# Binding a Spo0A homolog: charges beside a nonpolar patch

The site on this target, a stage 0 sporulation protein A homolog from Thermincola, posed a mixed chemical problem. Nonpolar helix and loop surfaces lay beside clustered aspartates and several basic side chains, so a binder had to cover hydrocarbon without stranding nearby charges.

Target sequence: MSGFPLKVLIIDDQAGVRHLLEAVAQEEGCQTFTGCNGFEAVDQVKKNQPDLIFMDIRMPGMDGTQALEIILQMGLDIEIVMMTAFAEKEVLDKTPSGRVRYLIKPFDIEEIRSIIRTLADNGNNRQISVG

The starting design, a 77-residue minibinder: MSEEELEELREYARDKFISFASIFLRFLRAGRLSDEKVEEVFEFFDEYSEKTKKYISDEEYRRIVEEVEEELRKFRR

Computed backbone of the complex, before any changes:
């Protein structure tokens, strides 16, 4: 019987990017959820409580920084990776959290895999004892 | 809608296409996605590139699309 898969939420208004990241996460054995704006990000967090979020900053409607603020206030144990262009980075210096990191676009597939595998390994290490 | 607002929308669409294409190229060159997933993403790329063609110079557009198609041929063979 296999263990519980890592839940990965992917938020980007560009469908192609959503499908790319979803493909990578699924090949790493993750359960994936998607959304196309900040409102959907908040909704998906409430519904599914993902372990990891990849979220674009620049989106119409509620953008990623607005959604991030709401999500952080929920106090959940979620690893959050914000996807940003260089110019958007200055706004993010105000985000006070060690659970948030930034991924500069364009990124390599290895960066995505490393983030997923590191988080998955931490979960496996915590399931050590049988007694 | 003002001329400035229209230009901002055009620039947004151009930037989103270039960003997607750049990420897709990096993933294709790495060669770690299944053929099925690559084809699914290419359908979105193909559709989106047609919609954004008018916001990008002919030379830049053609270069990007040709790079993606060349990398795709490697996956199909």
């Amino acid at each position: 019987m296999s263990g519980f898969p890592l839940k990965v939420l992917i938020i980007d208004d560009q469908a192609g990017v959503r499908h790319l990241l979803e493909a990578v996460a699924q090949e790493e054995g993750c359960q994936t959820f998607t959304g196309c704006n900040g409102f959907e990000a908040v909704d998906q967090v409430k519904k599914n409580q993902p372990d990891l979020i990849f979220m674009d900053i620049r989106m119409p409607g509620m953008d990623g920084t607005q959604a991030l603020e709401i999500i952080l206030q929920m106090g959940l144990d979620i690893e959050i990776v914000m996807m940003t262009a260089f110019a958007e980075k200055e706004v993010l210096d105000k985000t006070p959290s060690g659970r948030v990191r930034y991924l500069i676009k364009p990124f390599d597939i290895e960066e995505i895999r490393s983030i997923i595998r590191t988080l998955a390994d931490n979960g496996n290490n915590r399931q050590i004892s049988v007694g | 809608m003002s001329e400035e607002e229209l230009e901002e929308l055009r620039e947004y669409a151009r930037d989103k296409f270039i960003s997607f294409a750049s990420i897709f190229l990096r993933f294709l060159r790495a060669g770690r996605l299944s053929d099925e997933k690559v084809e699914e993403v290419f359908e979105f790329f193909d559709e989106y590139s047609e919609k954004t063609k008018k916001y990008i110079s002919d030379e830049e557009y053609r270069r990007i699309v040709e790079e993606v198609e060349e990398e795709l041929r490697k996956f199909r063979r």

All structures and outcomes here were computed, and none was measured in an assay. Every mutation was on the binder, and each variant was built from and compared with the baseline, the best design up to that point.

## 1. F20L/A30N

Predicted affinity after F20L/A30N stood far below the baseline's. Binder F20, in helix 1, had packed against target Q14, G16, V17 and L20, while binder A30 only grazed target I109. The variant could not be placed reliably, so neither the smaller side chain nor the new amide could be singled out.

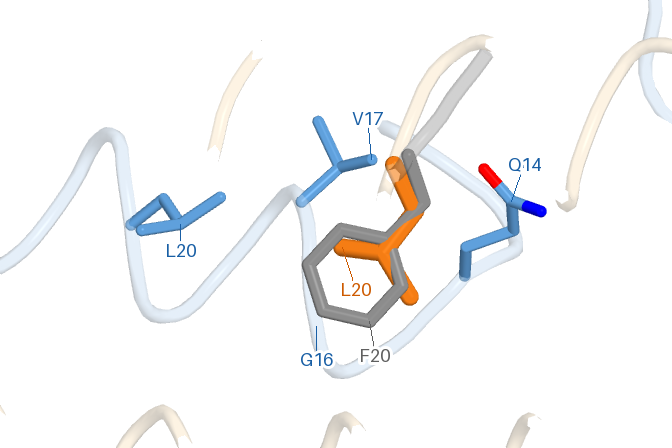
F20L near target Q14, G16, V17 and L20, with the old side chain gray, the new one orange and target residues blue. Throughout, dashed lines are the polar contacts of just the one model drawn; only those that persist from model to model count as bonds in the text.

## 2. F20Y/A30I

With F20Y/A30I, modelled binding went sharply down. Tyrosine added a hydroxyl to a ring lying against target G16 and V17, and isoleucine added bulk near target I109. Either might have crowded the interface, but no dependable pose emerged to show it.

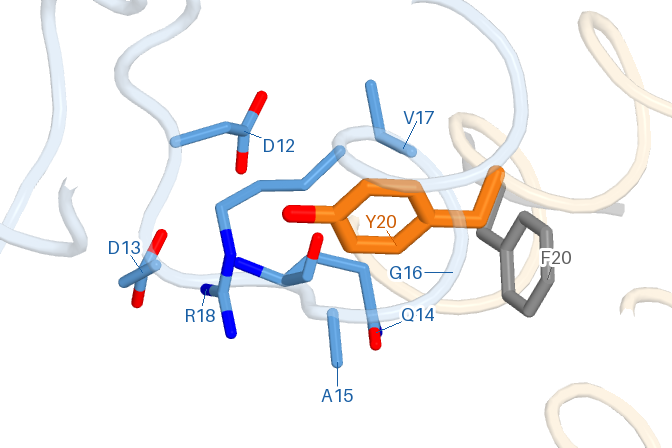
F20Y laid onto the earlier design's pose, near target D12, Q14, G16 and V17.

## 3. R26L/F27V

Adding R26L/F27V was predicted to make binding much weaker. In helix 1, binder R26 had packed on target P106 and formed a salt bridge with D108. Binder F27 had spanned target L20, V24, F107, D108 and I109. Losing a charge pair and a broad ring together plausibly explained why no convincing complex formed.

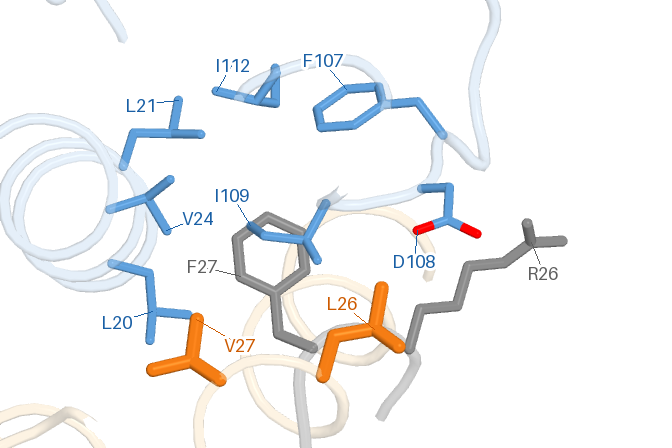
R26L/F27V near target L20, V24, F107, D108 and I109.

## 4. K16E/F20P

K16E/F20P read as a large loss in predicted affinity. Binder K16, in helix 1, had formed salt bridges with target D12, D13 and D56 and a hydrogen bond to the R58 backbone. Glutamate would face three like charges, while proline would remove a ring and strain the helix. The placement was too uncertain to separate these effects.

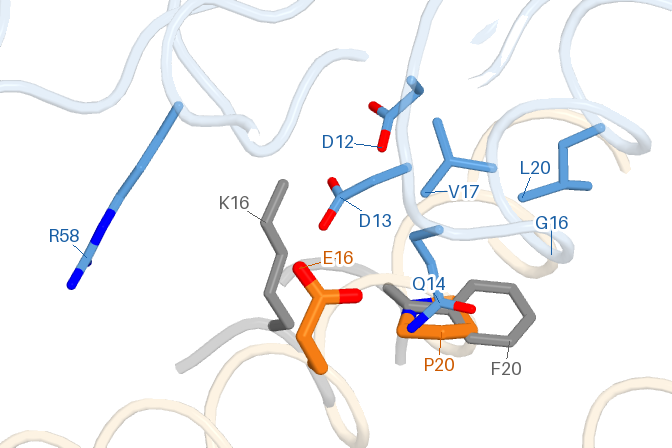
K16E/F20P laid onto the earlier design's pose, near target D12, D13, V17 and R58.

## 5. Y12F/F24Y

Computed affinity following Y12F/F24Y turned out lower. Binder Y12, in helix 1, had hydrogen-bonded to target D13 and the R58 backbone. Phenylalanine lost both bonds, though it packed on target R58, M59 and P60. Binder position 24 touched target L20 with either ring. The missing hydroxyl was a plausible cause, although polar contacts also shifted elsewhere.

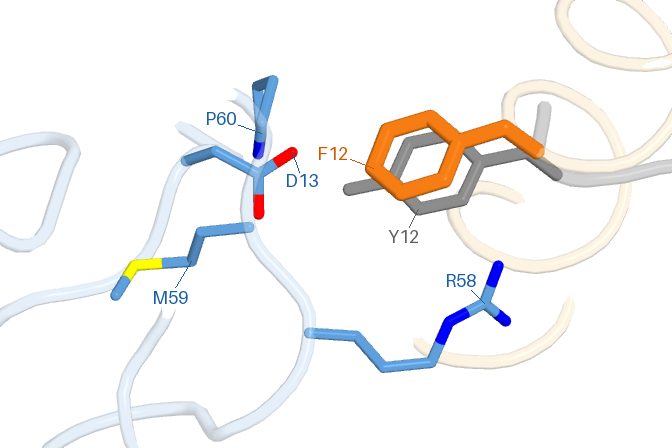
Y12F near target D13, R58, M59 and P60.

## 6. K16Y/R32Y

The K16Y/R32Y variant was predicted to bind far worse and had no trustworthy pose. Binder K16 gave up the positive charge that had matched the target's aspartates. Binder R32, in the loop, had packed on target R113 and hydrogen-bonded to it through the backbone. Both positions were altered, but a bulky neutral ring seemed especially ill-suited to the acidic cluster.

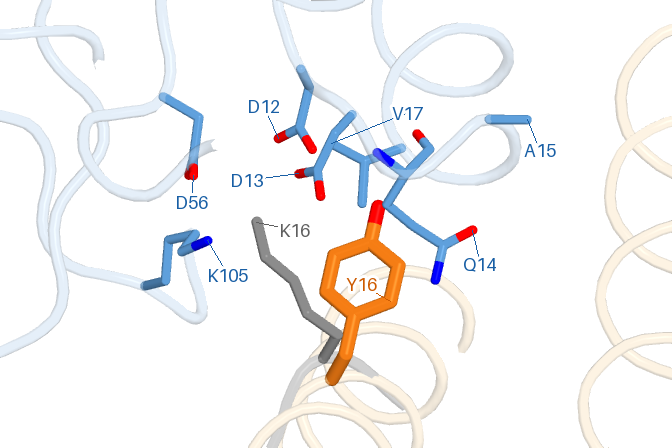
K16Y laid onto the earlier design's pose, near target D12, D13, D56 and K105.

## 7. S22G/R32A

Predicted affinity after S22G/R32A stood above the baseline's. Binder R32 had sat close to the like charges of target R113 and R117. Alanine lost the R113 contacts and packed on target I109 instead, while glycine at binder position 22 kept only a faint touch on target P106. Relief of repulsion may have helped, though binder I23 also reached target V17, and binder E40 gained a hydrogen bond to target H19. This variant became the baseline.

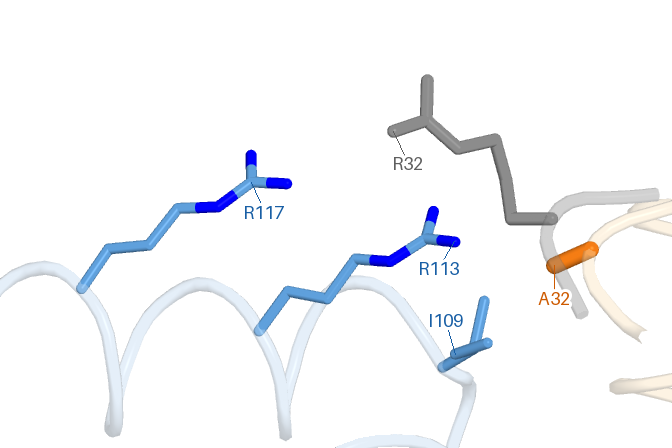
R32A near target I109, R113 and R117.

## 8. K16N/S19V

With K16N/S19V, modelled binding fell steeply, leaving no reliable pose. Binder S19, in helix 1, had scarcely reached target K105. Asparagine at binder position 16 was shorter than lysine and could form no salt bridges. Every replacement of K16 had now accompanied a large predicted loss, suggesting that its charge mattered, although it never changed alone.

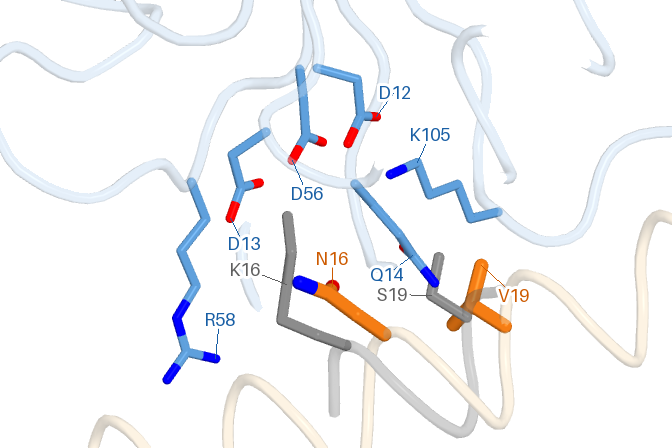
K16N/S19V near target D12, D13, D56 and K105.

## 9. S19T/K37L

Adding S19T/K37L was predicted to make binding tighter. Threonine, one methyl larger than serine, packed on target K105. In helix 2, leucine kept the contact that binder K37 had made with target A23, offering that nonpolar residue an uncharged neighbor. Either could have helped, despite lost packing between binder F20 and target L20 and between binder A32 and target I109. Both mutations were carried forward.

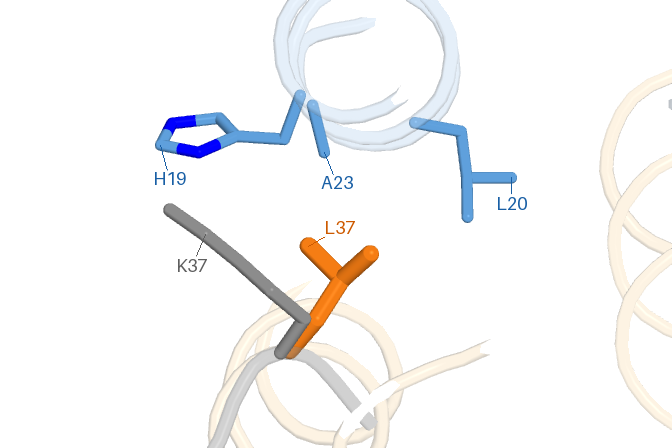
K37L near target H19, L20 and A23.

## 10. G22L/F44T

G22L/F44T amounted to a loss in predicted affinity. Leucine restored packing on target P106. In helix 2, however, binder F44 had covered target A15, G16 and H19, and threonine reached only the first two. Binder E40 also lost its hydrogen bond to target H19, so poorer coverage of that histidine may have outweighed the added contact.

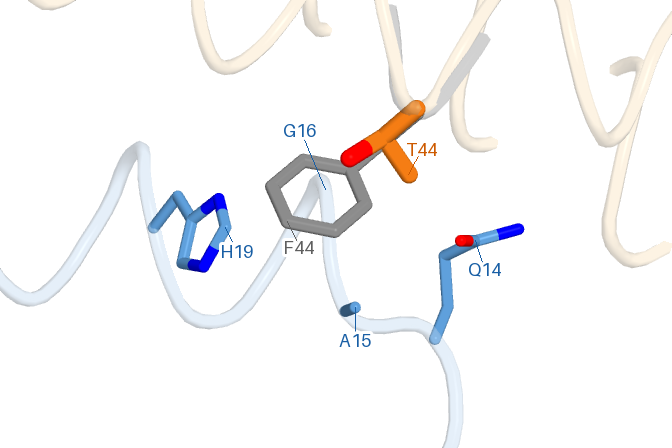
F44T near target A15, G16 and H19.

## 11. L37K/V41A

Computed affinity following L37K/V41A came out lower. Binder position 37 still touched target A23, and position 41, also in helix 2, still touched target L20. Smaller or less hydrophobic side chains might have buried this surface less well, but the contacts, which shifted both ways elsewhere, gave no clear explanation.

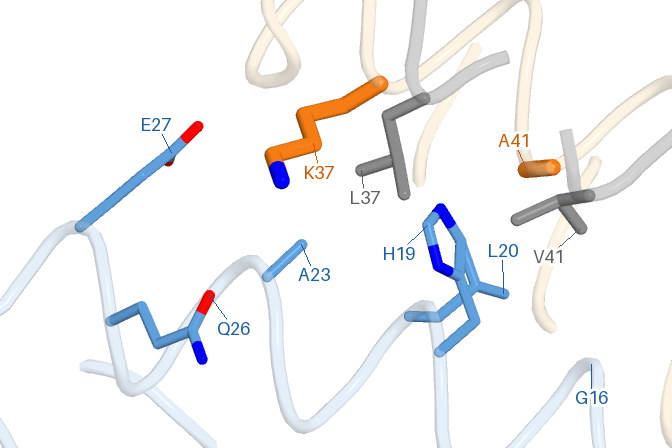
L37K/V41A near target H19, L20 and A23.

## 12. F20Y/L37Y

For F20Y/L37Y, the modelled interface bound far worse and could not be positioned with confidence. Binder F20 had lain against target Q14, G16 and V17, and binder L37 against target A23. Tyrosine at position 20 had now fared badly with two different partners, hinting that its hydroxyl did not fit.

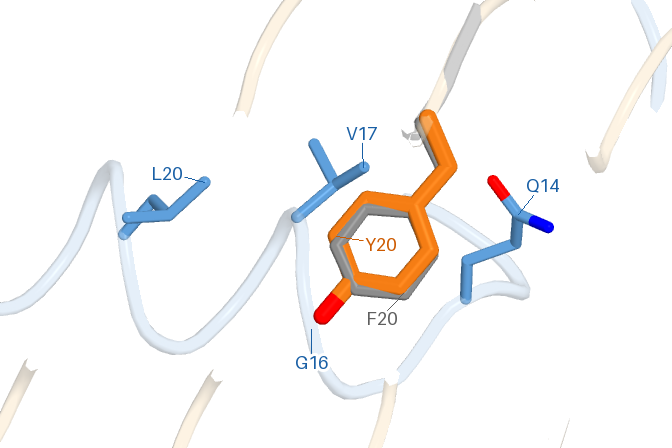
F20Y near target Q14, G16, V17 and L20.

## 13. F20D/F24I

Predicted affinity after F20D/F24I stood far below the baseline's. Aspartate kept the packing on target V17, lost Q14 and G16, and brought a negative charge close to target D12. Isoleucine at binder position 24 hardly reached target L20. Repulsion and thinner packing probably both contributed.

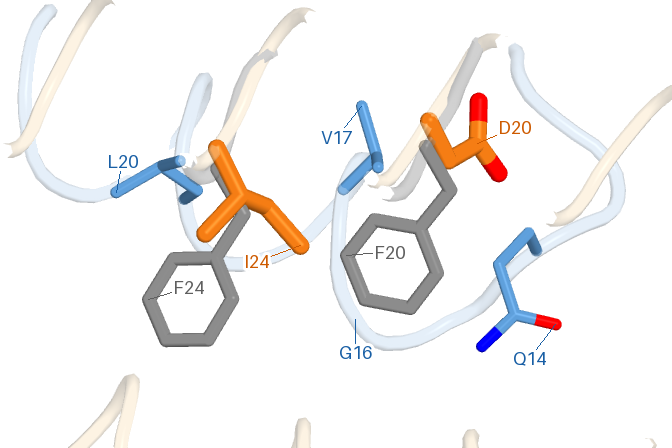
F20D/F24I near target Q14, G16, V17 and L20.

## 14. R26V/Y48H

With R26V/Y48H, modelled binding dropped sharply. Valine packed on target P106 and D108 but could not replace the arginine's salt bridge. In helix 2, histidine kept binder Y48's packing on target Q14 and added a hydrogen bond. The lost charge pair was therefore the likelier cause, consistent with variant 3.

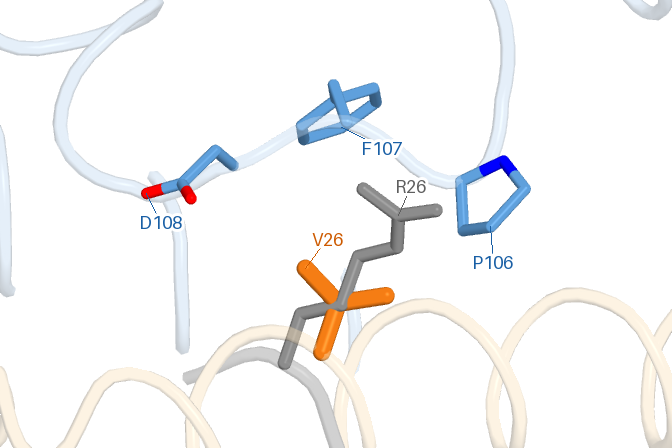
R26V near target P106, F107 and D108.

## 15. F20L/F44L

Adding F20L/F44L was predicted to leave binding about the same, and the baseline was kept. Binder L44 covered target A15, G16 and H19, as phenylalanine had. Binder L20 held target Q14 and G16 but lost V17, while binder K16 gained contacts with target Q14 and R58. Neither ring appeared essential here, so variant 1's result may have reflected A30N or the earlier background.

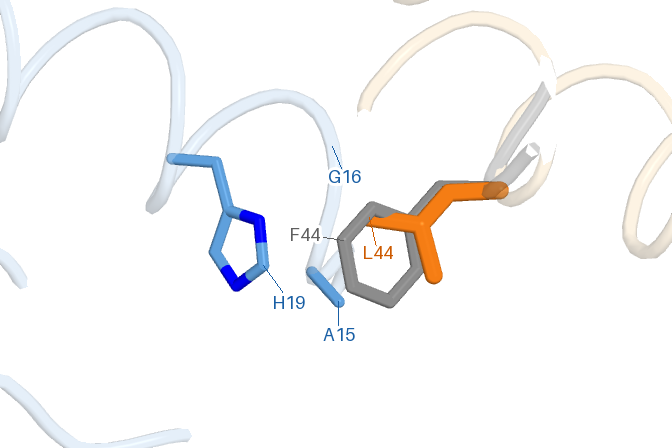
F44L near target A15, G16 and H19.

## 16. D15E/E40L

D15E/E40L gave a gain in predicted affinity. In helix 1, the longer glutamate kept binder D15's salt bridge with target R58 and added packing on R58 and A85, despite approaching the like charge of target E88. In helix 2, leucine traded binder E40's hydrogen bond to target H19 for packing. Extra buried surface at either position could explain the gain, and both mutations were kept.

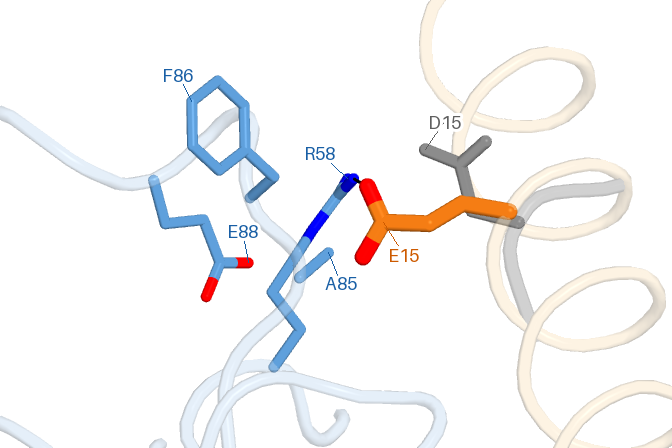
D15E near target R58, A85, F86 and E88.

## The resulting design

Variant 16 was the best overall. It carried D15E/S19T/S22G/R32A/K37L/E40L and was predicted to bind far better than the starting design, with a confidently modelled interface.

Final sequence: MSEEELEELREYAREKFITFAGIFLRFLRAGALSDELVELVFEFFDEYSEKTKKYISDEEYRRIVEEVEEELRKFRR

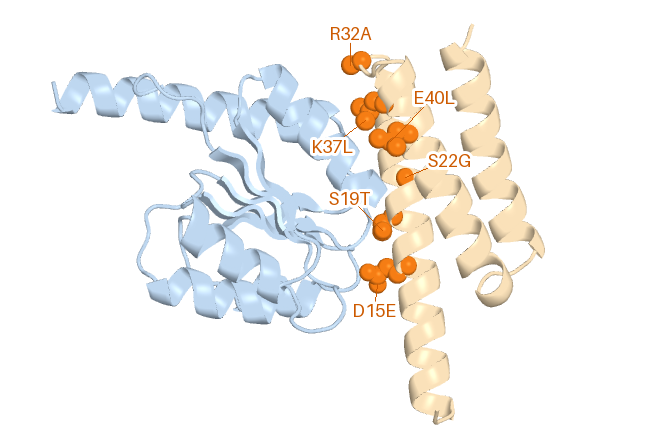
The final complex, with the target pale blue, the binder pale orange and side chains that differ from the start as orange spheres.

## What this target wants

Because mutations came in pairs, preferences at single positions remained inferences. The predictions favored complementary charges: binder K16 against target D13 and D56, binder R26 against target D108, and binder E15 against target R58. They also favored keeping binder Y12, hydrogen-bonded to target D13.

Elsewhere they favored mostly nonpolar packing. Binder I23 and F27 covered the target loop around P106 and F107, with binder T19 against target K105. Phenylalanine or leucine suited binder positions 20 and 44, beside target G16. Binder L37, L40 and V41 lined the target helix at H19, L20 and A23.

The predictions argued against removing the charges at binder positions 16 and 26, placing tyrosine, aspartate or proline at 20, and shrinking 27, 41 or 44 to small side chains. At binder position 32, they leaned toward a small neutral residue over an arginine facing the target's own.